The target was a DUF2249 domain-containing protein from unclassified Gammaproteobacteria, possibly a single domain of a longer chain.

Target sequence: MRAKEITLDACDLEPPEPYELATAALKNLQPGEYVRLLIPRQPRILYPWLAEHSFMATTRRINDELFEIFIWAGHDTDTGSEINHMLK

Its binding site combined loops, helical surfaces and a short piece of strand. The binder was an antibody Fv.

Starting design: VH: DVQLQESGPGLVKPSQSLSLTCSVTGYSITSGYAWSWIRQFPGNKLEWMGYISYRGRTYFNPSLKSRFSITRDTSKNQFFLKLNSVTTEDTATYYCTRFDNTDDLFDFWGQGTSVTVSS VL: DIQLTQTTSSLSASLGDRVTISCRASQDIGRFLNWYQQKPDGTVKLLIYYSKQLESGVPSRFTASGSGRDYSLAISNLEQEDIATYFCQQGYRSVRTFGGGTKLEIK

The two are predicted to dock like this:
């Protein structure tokens, strides 16, 4: 992949830290970058925030205790295409 | 469907221990979330007491001092509250809840069980 | 601890009315505020999370808004089943706290 991953591990964080970590990284997201968020559950609050700020996301369940959420800017279609291809 | 149901005595004498059970159906208490106790005093005040996570870690409301414990029996899909040396100030309706520790909310509640501490 | 104040403890309205319930936090909580409905029989359910997001199965006549310290829940076209006590809860810091509740009655 040409896109650069920003990995965020939120598995041992307490609320609201996972949300604050993710949103801070996304506010500074550069063209060609995406966030890979590791989290023990699918977040209810983050998904509405993503929609409100024009981010796209694809979630992959790794196991019962771990999810990966891939997040990119909605207008960055090249990065989105690379992520979607990688997850095939 | 996730359901939580409290059980235990409705009347407890001062200085004794209060023991409550929450029975969970429709979701394994080891699969995710945290499993919490909330009590409601006469006059409607709600107080979060603490939770036991799906991994078995416990977290308590720091303002409540360690007069109680939260434990679980994963083979029965149950978790428990034990409150020692009760006083009349512990009279309340006790709820067990599923706590979403990612988003800090209580999405499923039991029906509540009324506990009176009286001589 | 973050204190949540619901200054109106009881509120009377007629069927079909629109009512608004307020919740004020002692500090900015960044929209990390949830609303719960407690029916007269004691049953409790989540209505709203993150200031304005409806929980699944909640009727669209429930709306909510707010940011910073000030939050509100509105119920349009009030129905008999909406008779309940409404609580706000903050999810901003590790000590979870609730408002004192607002009891909604039909006059």
């Amino acid at each position: 992949m040409r896109a650069k991953e920003i990995t965020l591990d939120a598995c041992d964080l307490e609320p609201p830290e996972p949300y604050e970590l993710a949103t801070a990284a996304l506010k500074n997201l550069q063209p060609g970058e995406y966030v890979r968020l590791l989290i023990p559950r699918q977040p209810r609050i983050l998904y509405p925030w993503l929609a409100e700020h024009s981010f796209m996301a694809t979630t992959r369940r790794i196991n019962d205790e771990l999810f990966e959420i891939f997040i990119w800017a909605g207008h960055d279609t090249d990065t989105g295409s690379e992520i979607n291809h990688m997850l095939k | 469907d996730v359901q939580l149901q409290e059980s235990g005595p409705g009347l407890v004498k001062p200085s004794q221990s209060l023991s409550l059970t929450c029975s969970v159906t429709g979701y394994s208490i080891t699969s995710g979330y945290a499993w919490s106790w909330i009590r409601q005093f006469p006059g409607n005040k709600l107080e979060w007491m603490g939770y036991i996570s799906y991994r078995g870690r416990t977290y308590f409301n720091p303002s409540l001092k360690s007069r109680f414990s939260i434990t679980r029996d994963t083979s029965k899909n149950q978790f428990f509250l034990k409150l020692n040396s009760v006083t009349t100030e512990d009279t309340a309706t006790y709820y067990c809840t599923r706590f979403d520790n990612t988003d800090d909310l209580f999405d499923f509640w039991g029906q509540g069980t009324s506990v009176t501490v009286s001589s | 601890d973050i204190q949540l104040t619901q200054t109106t403890s009881s509120l009377s309205a007629s069927l079909g009315d629109r009512v608004t319930i307020s919740c004020r936090a002692s500090q900015d909580i960044g929209r990390f505020l949830n609303w719960y409905q407690q029916k007269p029989d004691g049953t409790v359910k989540l209505l709203i999370y993150y200031s304005k997001q409806l929980e699944s199965g909640v009727p669209s006549r429930f709306t909510a808004s707010g940011s910073g310290r000030d939050y509100s829940l509105a119920i349009s076209n009030l129905e008999q089943e909406d008779i309940a006590t409404y609580f706000c809860q903050q999810g901003y810091r590790s000590v979870r706290t609730f408002g004192g509740g607002t009891k909604l009655e039909i006059k």

Target Arg41 and Arg44 lay among the nonpolar Ile39, Pro40, Pro43 and Ile45, with acidic Asp12, Glu14, Glu52 and Glu65 elsewhere in the site. Numbering is sequential along each chain. Antibody residues are marked VH or VL, and unmarked residues are the target's.

All structures and binding changes came from computational prediction, and none was measured. Each variant was built on and compared with the reference, the best design up to that point.

## Variant 1

VL p.Phe32Tyr (CDR-L1) was paired with VL p.Tyr50Met (CDR-L2). Both original rings packed against Tyr19 and Ile45; the phenylalanine also met Pro16, and the tyrosine hydrogen-bonded to Tyr19. Predicted affinity was lower. The complex could not be modelled confidently, leaving the cause unclear.

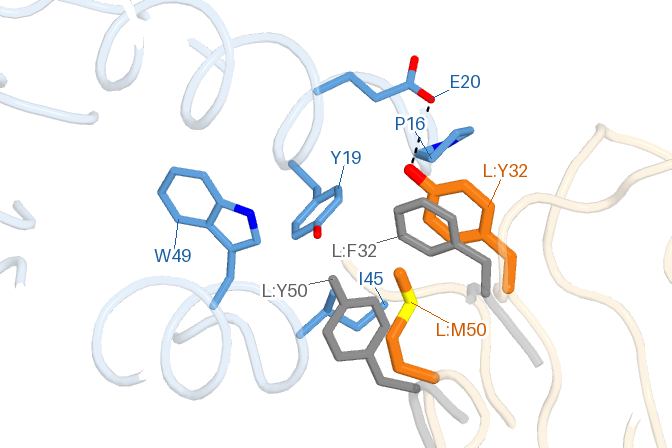
VL p.Phe32Tyr and p.Tyr50Met near Pro16, Tyr19 and Ile45, with old side chains gray, new ones orange and target residues blue. Only one of the repeated predictions is pictured each time, with dashes for its possible hydrogen bonds; the text follows the consensus of the predictions, so the two can differ.

## Variant 2

VH p.Asp107Tyr removed a CDR-H3 salt bridge to Arg44. Predicted affinity was essentially unchanged, and the reference stayed. The tyrosine only grazed Arg44, and VH Asp100 also lost its bridge there. Relief of repulsion between VH Arg98 and Arg44 may have compensated.

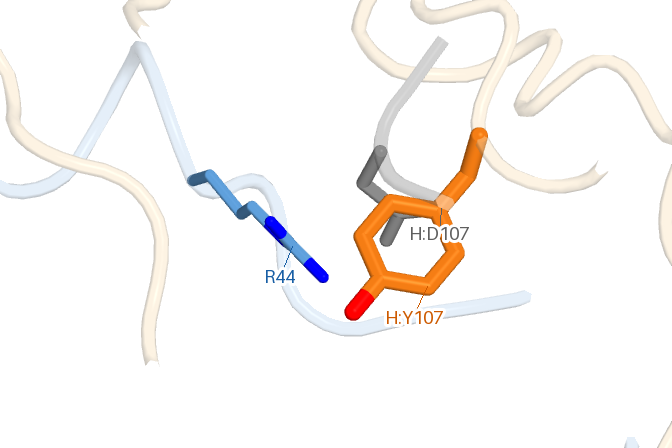
VH p.Asp107Tyr beside Arg44.

## Variant 3

In CDR-H1, VH p.Gly32Thr replaced a glycine that scarcely reached Arg41. The modelled interaction got much stronger, making this the new reference. The threonine packed against Pro40, Arg41 and Glu65 and hydrogen-bonded to Arg41, while VH Asn101 gained a bond to Glu14. A small polar side chain probably filled vacant space, outweighing contacts lost at Pro16, Tyr19 and Ile39.

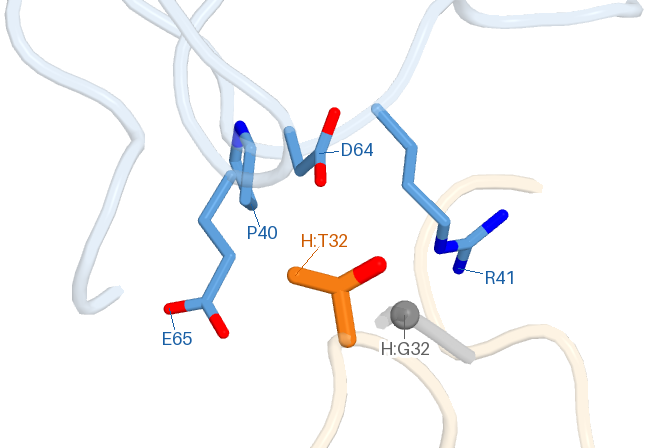
VH p.Gly32Thr among Pro40, Arg41, Asp64 and Glu65.

## Variant 4

VH p.Ser53Gly altered a CDR-H2 serine in marginal contact with Glu14, and VL p.Tyr50Arg replaced a ring resting on Ile45 and Pro48. The pair scored far below the reference. The glycine made no consistent contact; the arginine hydrogen-bonded to Tyr19 and kept Ile45 but left Pro48. VH Asn101 also lost Glu14. Poorer packing or a looser loop could have been responsible.

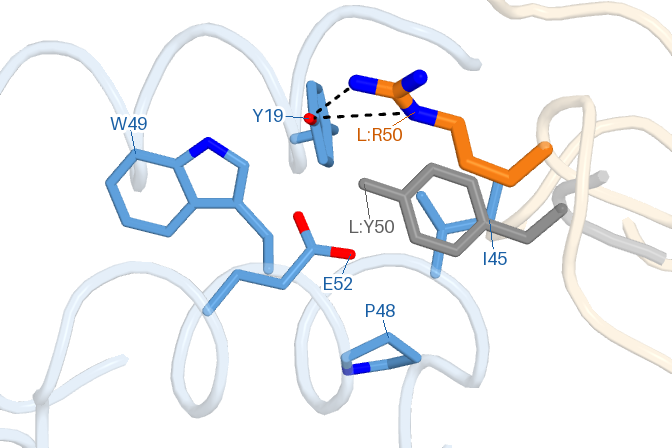
VL p.Tyr50Arg near Tyr19, Ile45 and Pro48.

## Variant 5

VH p.Asn101Thr changed a CDR-H3 residue that hydrogen-bonded to Glu14 and Arg41 and lay against Pro15. Predicted affinity decreased sharply. Threonine kept only Arg41, and VL Arg96 lost its bond to the Pro15 backbone. Asparagine's longer amide, both donor and acceptor, seemed better able to link the two target loops.

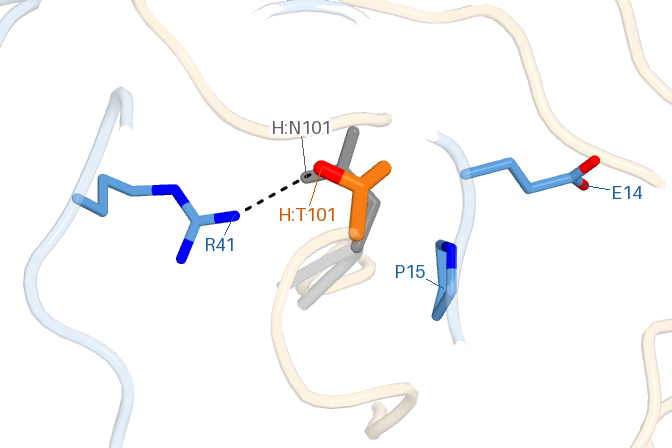
VH p.Asn101Thr with Glu14, Pro15 and Arg41.

## Variant 6

VH p.Leu105Val shortened a CDR-H3 side chain packed against Arg44. The modelled interaction got weaker. Valine hardly reached the arginine, suggesting that nonpolar cover for this long side chain mattered.

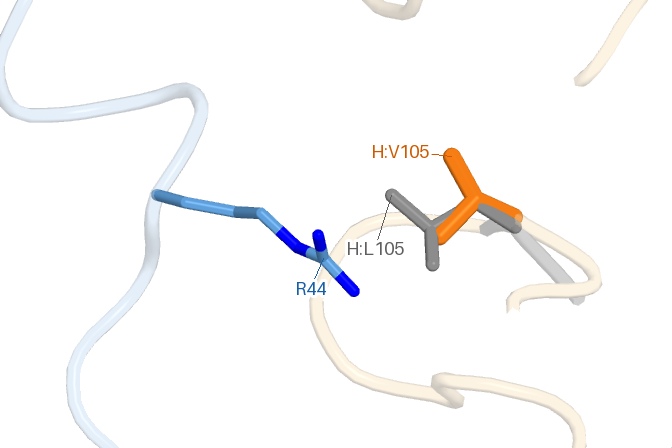
VH p.Leu105Val next to Arg44.

## Variant 7

VH p.Tyr51Lys replaced a ring that packed against and hydrogen-bonded to Glu14, while VH p.Asp100Asn neutralized a salt-bridge partner of Arg41 and Arg44. Predicted affinity was lower than the reference's. The lysine paired with Glu14, but the asparagine only brushed Arg44, and VH Thr32 and Thr102 each lost a hydrogen bond to Arg41. The new ion pair apparently did not repay these losses.

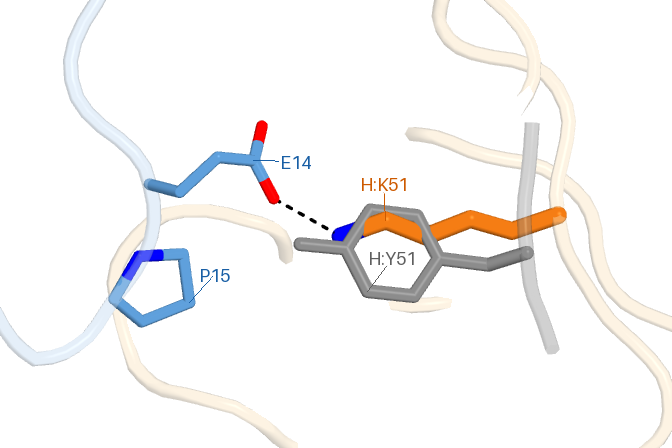
VH p.Tyr51Lys near Glu14 and Pro15.

## Variant 8

VL p.Tyr92Glu put an acid in CDR-L3, where the tyrosine had lightly touched Pro16. This variant scored well below the reference. The glutamate sat near Glu20, making charge repulsion a likely cause, and VH Asn101 lost its bond to Glu14.

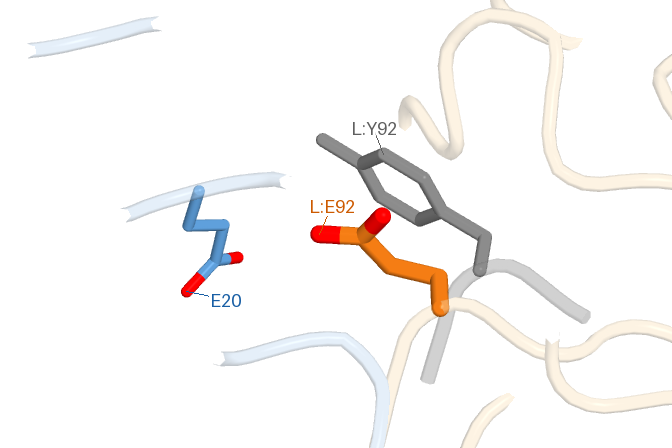
VL p.Tyr92Glu and Glu20.

## Variant 9

VH p.Asp103Pro came with VL p.Tyr92Gln. The aspartate packed along Pro43, Arg44 and Ile45 and hydrogen-bonded to the backbone of the latter two; the tyrosine skimmed Pro16. Predicted affinity decreased greatly, and no reliable binding arrangement emerged. Proline's side chain cannot form those bonds, a plausible but unconfirmed explanation.

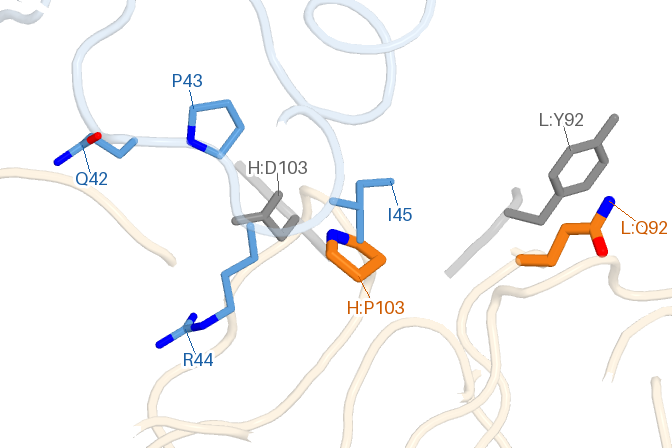
VH p.Asp103Pro and VL p.Tyr92Gln, with target residues Gln42 to Ile45.

## Variant 10

VH p.Asn101Trp replaced the link between Glu14 and Arg41, and VL p.Arg31Lys exchanged the CDR-L1 partner of Glu52. The modelled interaction became far weaker. Lysine preserved the salt bridge. Tryptophan packed against Leu13, Glu14, Pro15 and Pro40 without the asparagine's hydrogen bonds, so added bulk was probably a poor substitute.

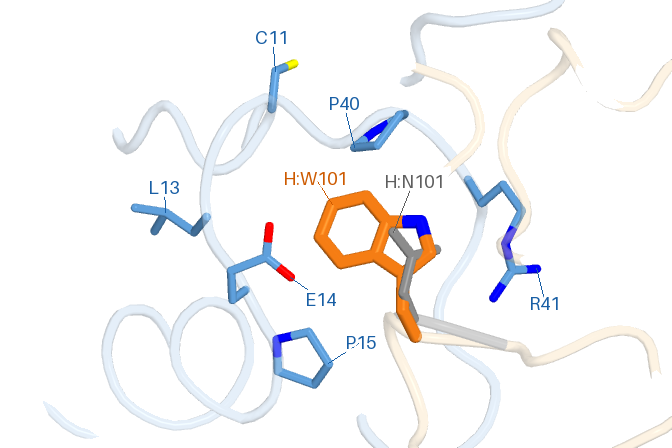
VH p.Asn101Trp amid Leu13, Glu14, Pro15, Pro40 and Arg41.

## Variant 11

VH p.Asp103Leu removed the carboxylate facing the Arg44 and Ile45 backbone, and VL p.Tyr92Val shrank the side chain bordering Pro16. Predicted affinity was much lower. The model found no dependable placement. Like proline, leucine cannot accept those hydrogen bonds, though the VL mutation may also have contributed.

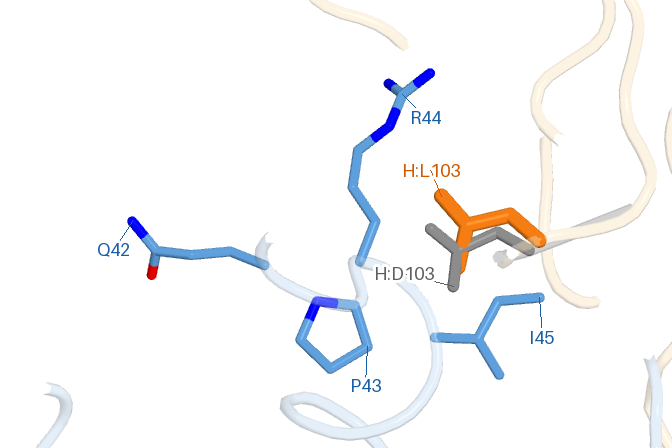
VH p.Asp103Leu alongside Pro43, Arg44 and Ile45.

## Variant 12

VH p.Thr102Ile changed a CDR-H3 residue that hydrogen-bonded to Arg41 and packed on Pro43. VL p.Tyr92Ala trimmed the ring near Pro16. Predicted affinity increased, and both mutations entered the reference. Isoleucine nestled against Ile39, Pro40, Arg41 and Pro43, while alanine remained peripheral. Better filling of this largely nonpolar patch was the likely reason, although neither mutation was tested alone.

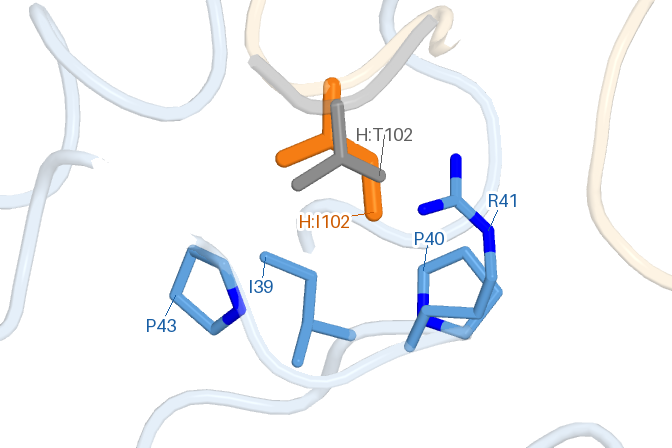
VH p.Thr102Ile with Ile39, Pro40, Arg41 and Pro43.

## Variant 13

VH p.Arg55Lys and VL p.Arg31Lys swapped arginines that formed salt bridges with Asp12 and Glu52, respectively. The variant scored above the reference and replaced it. Both bridges survived. VH Asp103 gained a hydrogen bond to Tyr19, and VL Tyr50 gained packing on Trp49 and a bond to Glu52. The slimmer lysines may have let neighbors settle, but their separate effects were unknown.

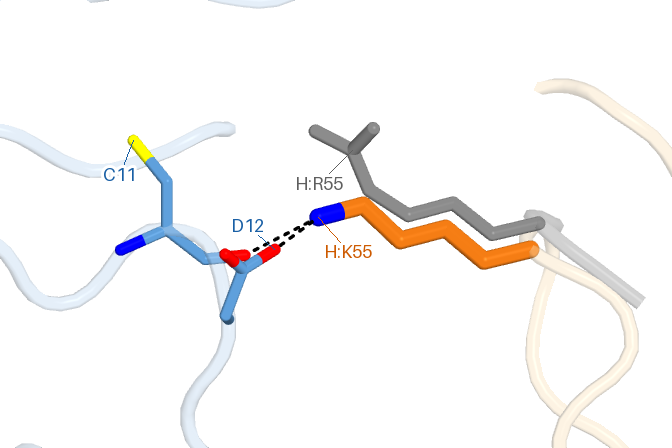
VH p.Arg55Lys near Cys11 and Asp12.

## Variant 14

VH p.Asp100Trp replaced the acid bridging Arg41 and Arg44, and VH p.Leu105Ile reshaped a side chain lying against Arg44. The modelled interaction weakened markedly. Both new residues packed on Arg44, but the salt bridges from VH position 100 were gone. As in variant 7, that missing charge was a likely contributor.

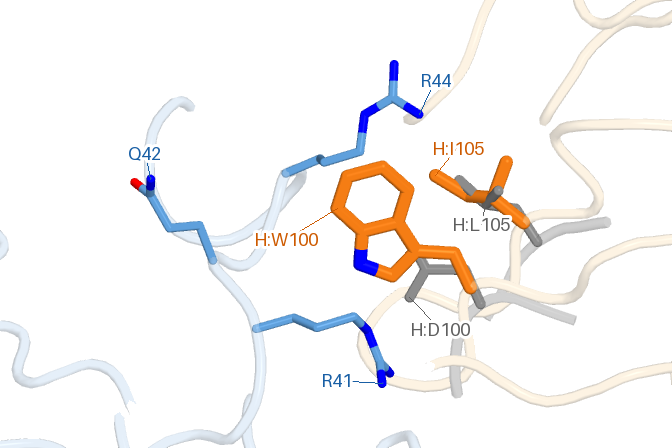
VH p.Asp100Trp and p.Leu105Ile around Arg41 and Arg44.

## Variant 15

VH p.Tyr33Met and VL p.Phe32Ile removed rings that packed on Arg41 and on Tyr19 and Ile45, respectively. The variant scored about level with the reference, which was kept. Both replacements retained those contacts despite some losses elsewhere, suggesting that aliphatic side chains could serve here.

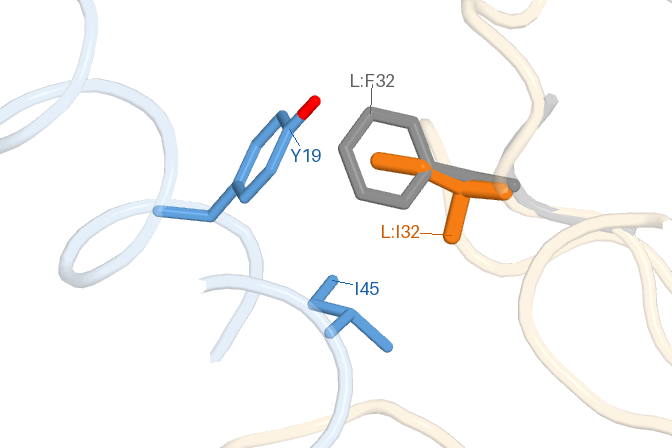
VL p.Phe32Ile beside Tyr19 and Ile45.

## Variant 16

VH p.Asn101Phe removed the amide bonded to Glu14 and Arg41, while VL p.Lys31Arg restored the original partner of Glu52. Predicted affinity was far lower. Arginine kept the salt bridge, and phenylalanine packed on Pro15 and Pro40 without hydrogen bonding. Losing the polar link probably mattered, as with threonine and tryptophan.

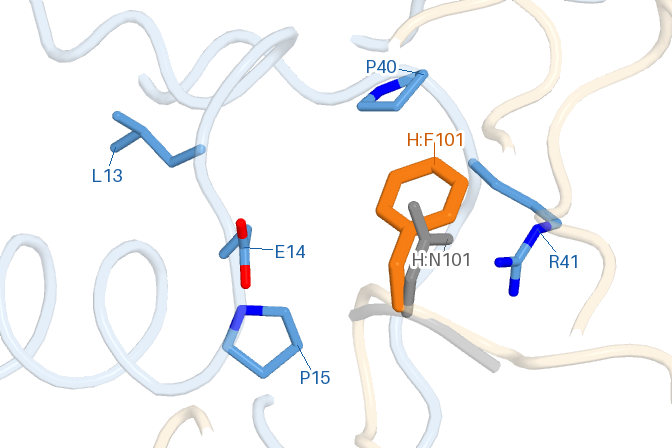
VH p.Asn101Phe near Glu14, Pro15, Pro40 and Arg41.

## Final design and target preferences

Variant 13 was the best overall, carrying VH p.Gly32Thr, p.Arg55Lys and p.Thr102Ile with VL p.Arg31Lys and p.Tyr92Ala. Its interface was modelled confidently, and its predicted affinity was far higher than the starting design's.

Final sequence: VH: DVQLQESGPGLVKPSQSLSLTCSVTGYSITSTYAWSWIRQFPGNKLEWMGYISYKGRTYFNPSLKSRFSITRDTSKNQFFLKLNSVTTEDTATYYCTRFDNIDDLFDFWGQGTSVTVSS VL: DIQLTQTTSSLSASLGDRVTISCRASQDIGKFLNWYQQKPDGTVKLLIYYSKQLESGVPSRFTASGSGRDYSLAISNLEQEDIATYFCQQGARSVRTFGGGTKLEIK

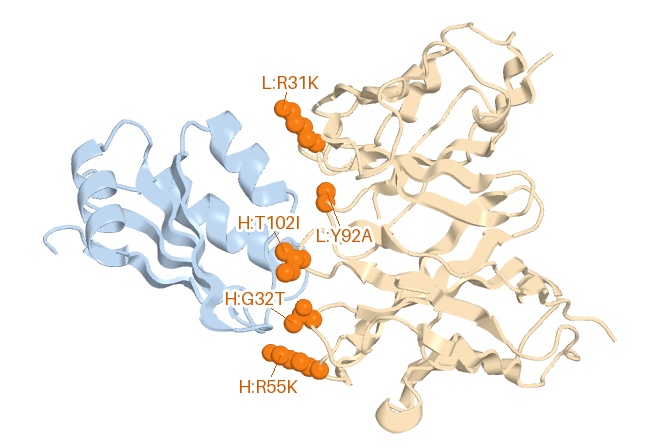
The final complex, with the target pale blue, the binder pale orange and side chains differing from the start as orange spheres.

The predictions favored an interface centered on Arg41 and Arg44. The clearest single-mutation evidence supported threonine at VH 32 beside Arg41, asparagine at VH 101 linking Glu14 to Arg41, and leucine at VH 105 covering Arg44.

Paired mutations gave less direct support for aspartate at VH 100 facing the arginines, aspartate at VH 103 on the Arg44 and Ile45 backbone, and isoleucine at VH 102 on the nonpolar patch. They also favored lysines at VH 55 and VL 31 opposite Asp12 and Glu52, and keeping tyrosine at VH 51 and VL 50. VH 107, VH 33 and VL 32 tolerated the substitutions in variants 2 and 15.

The changes to avoid, according to the predictions, were placing an acid near Glu20, shortening VH Leu105, and trading the polar contacts of VH 100, 101 or 103 for hydrophobic bulk.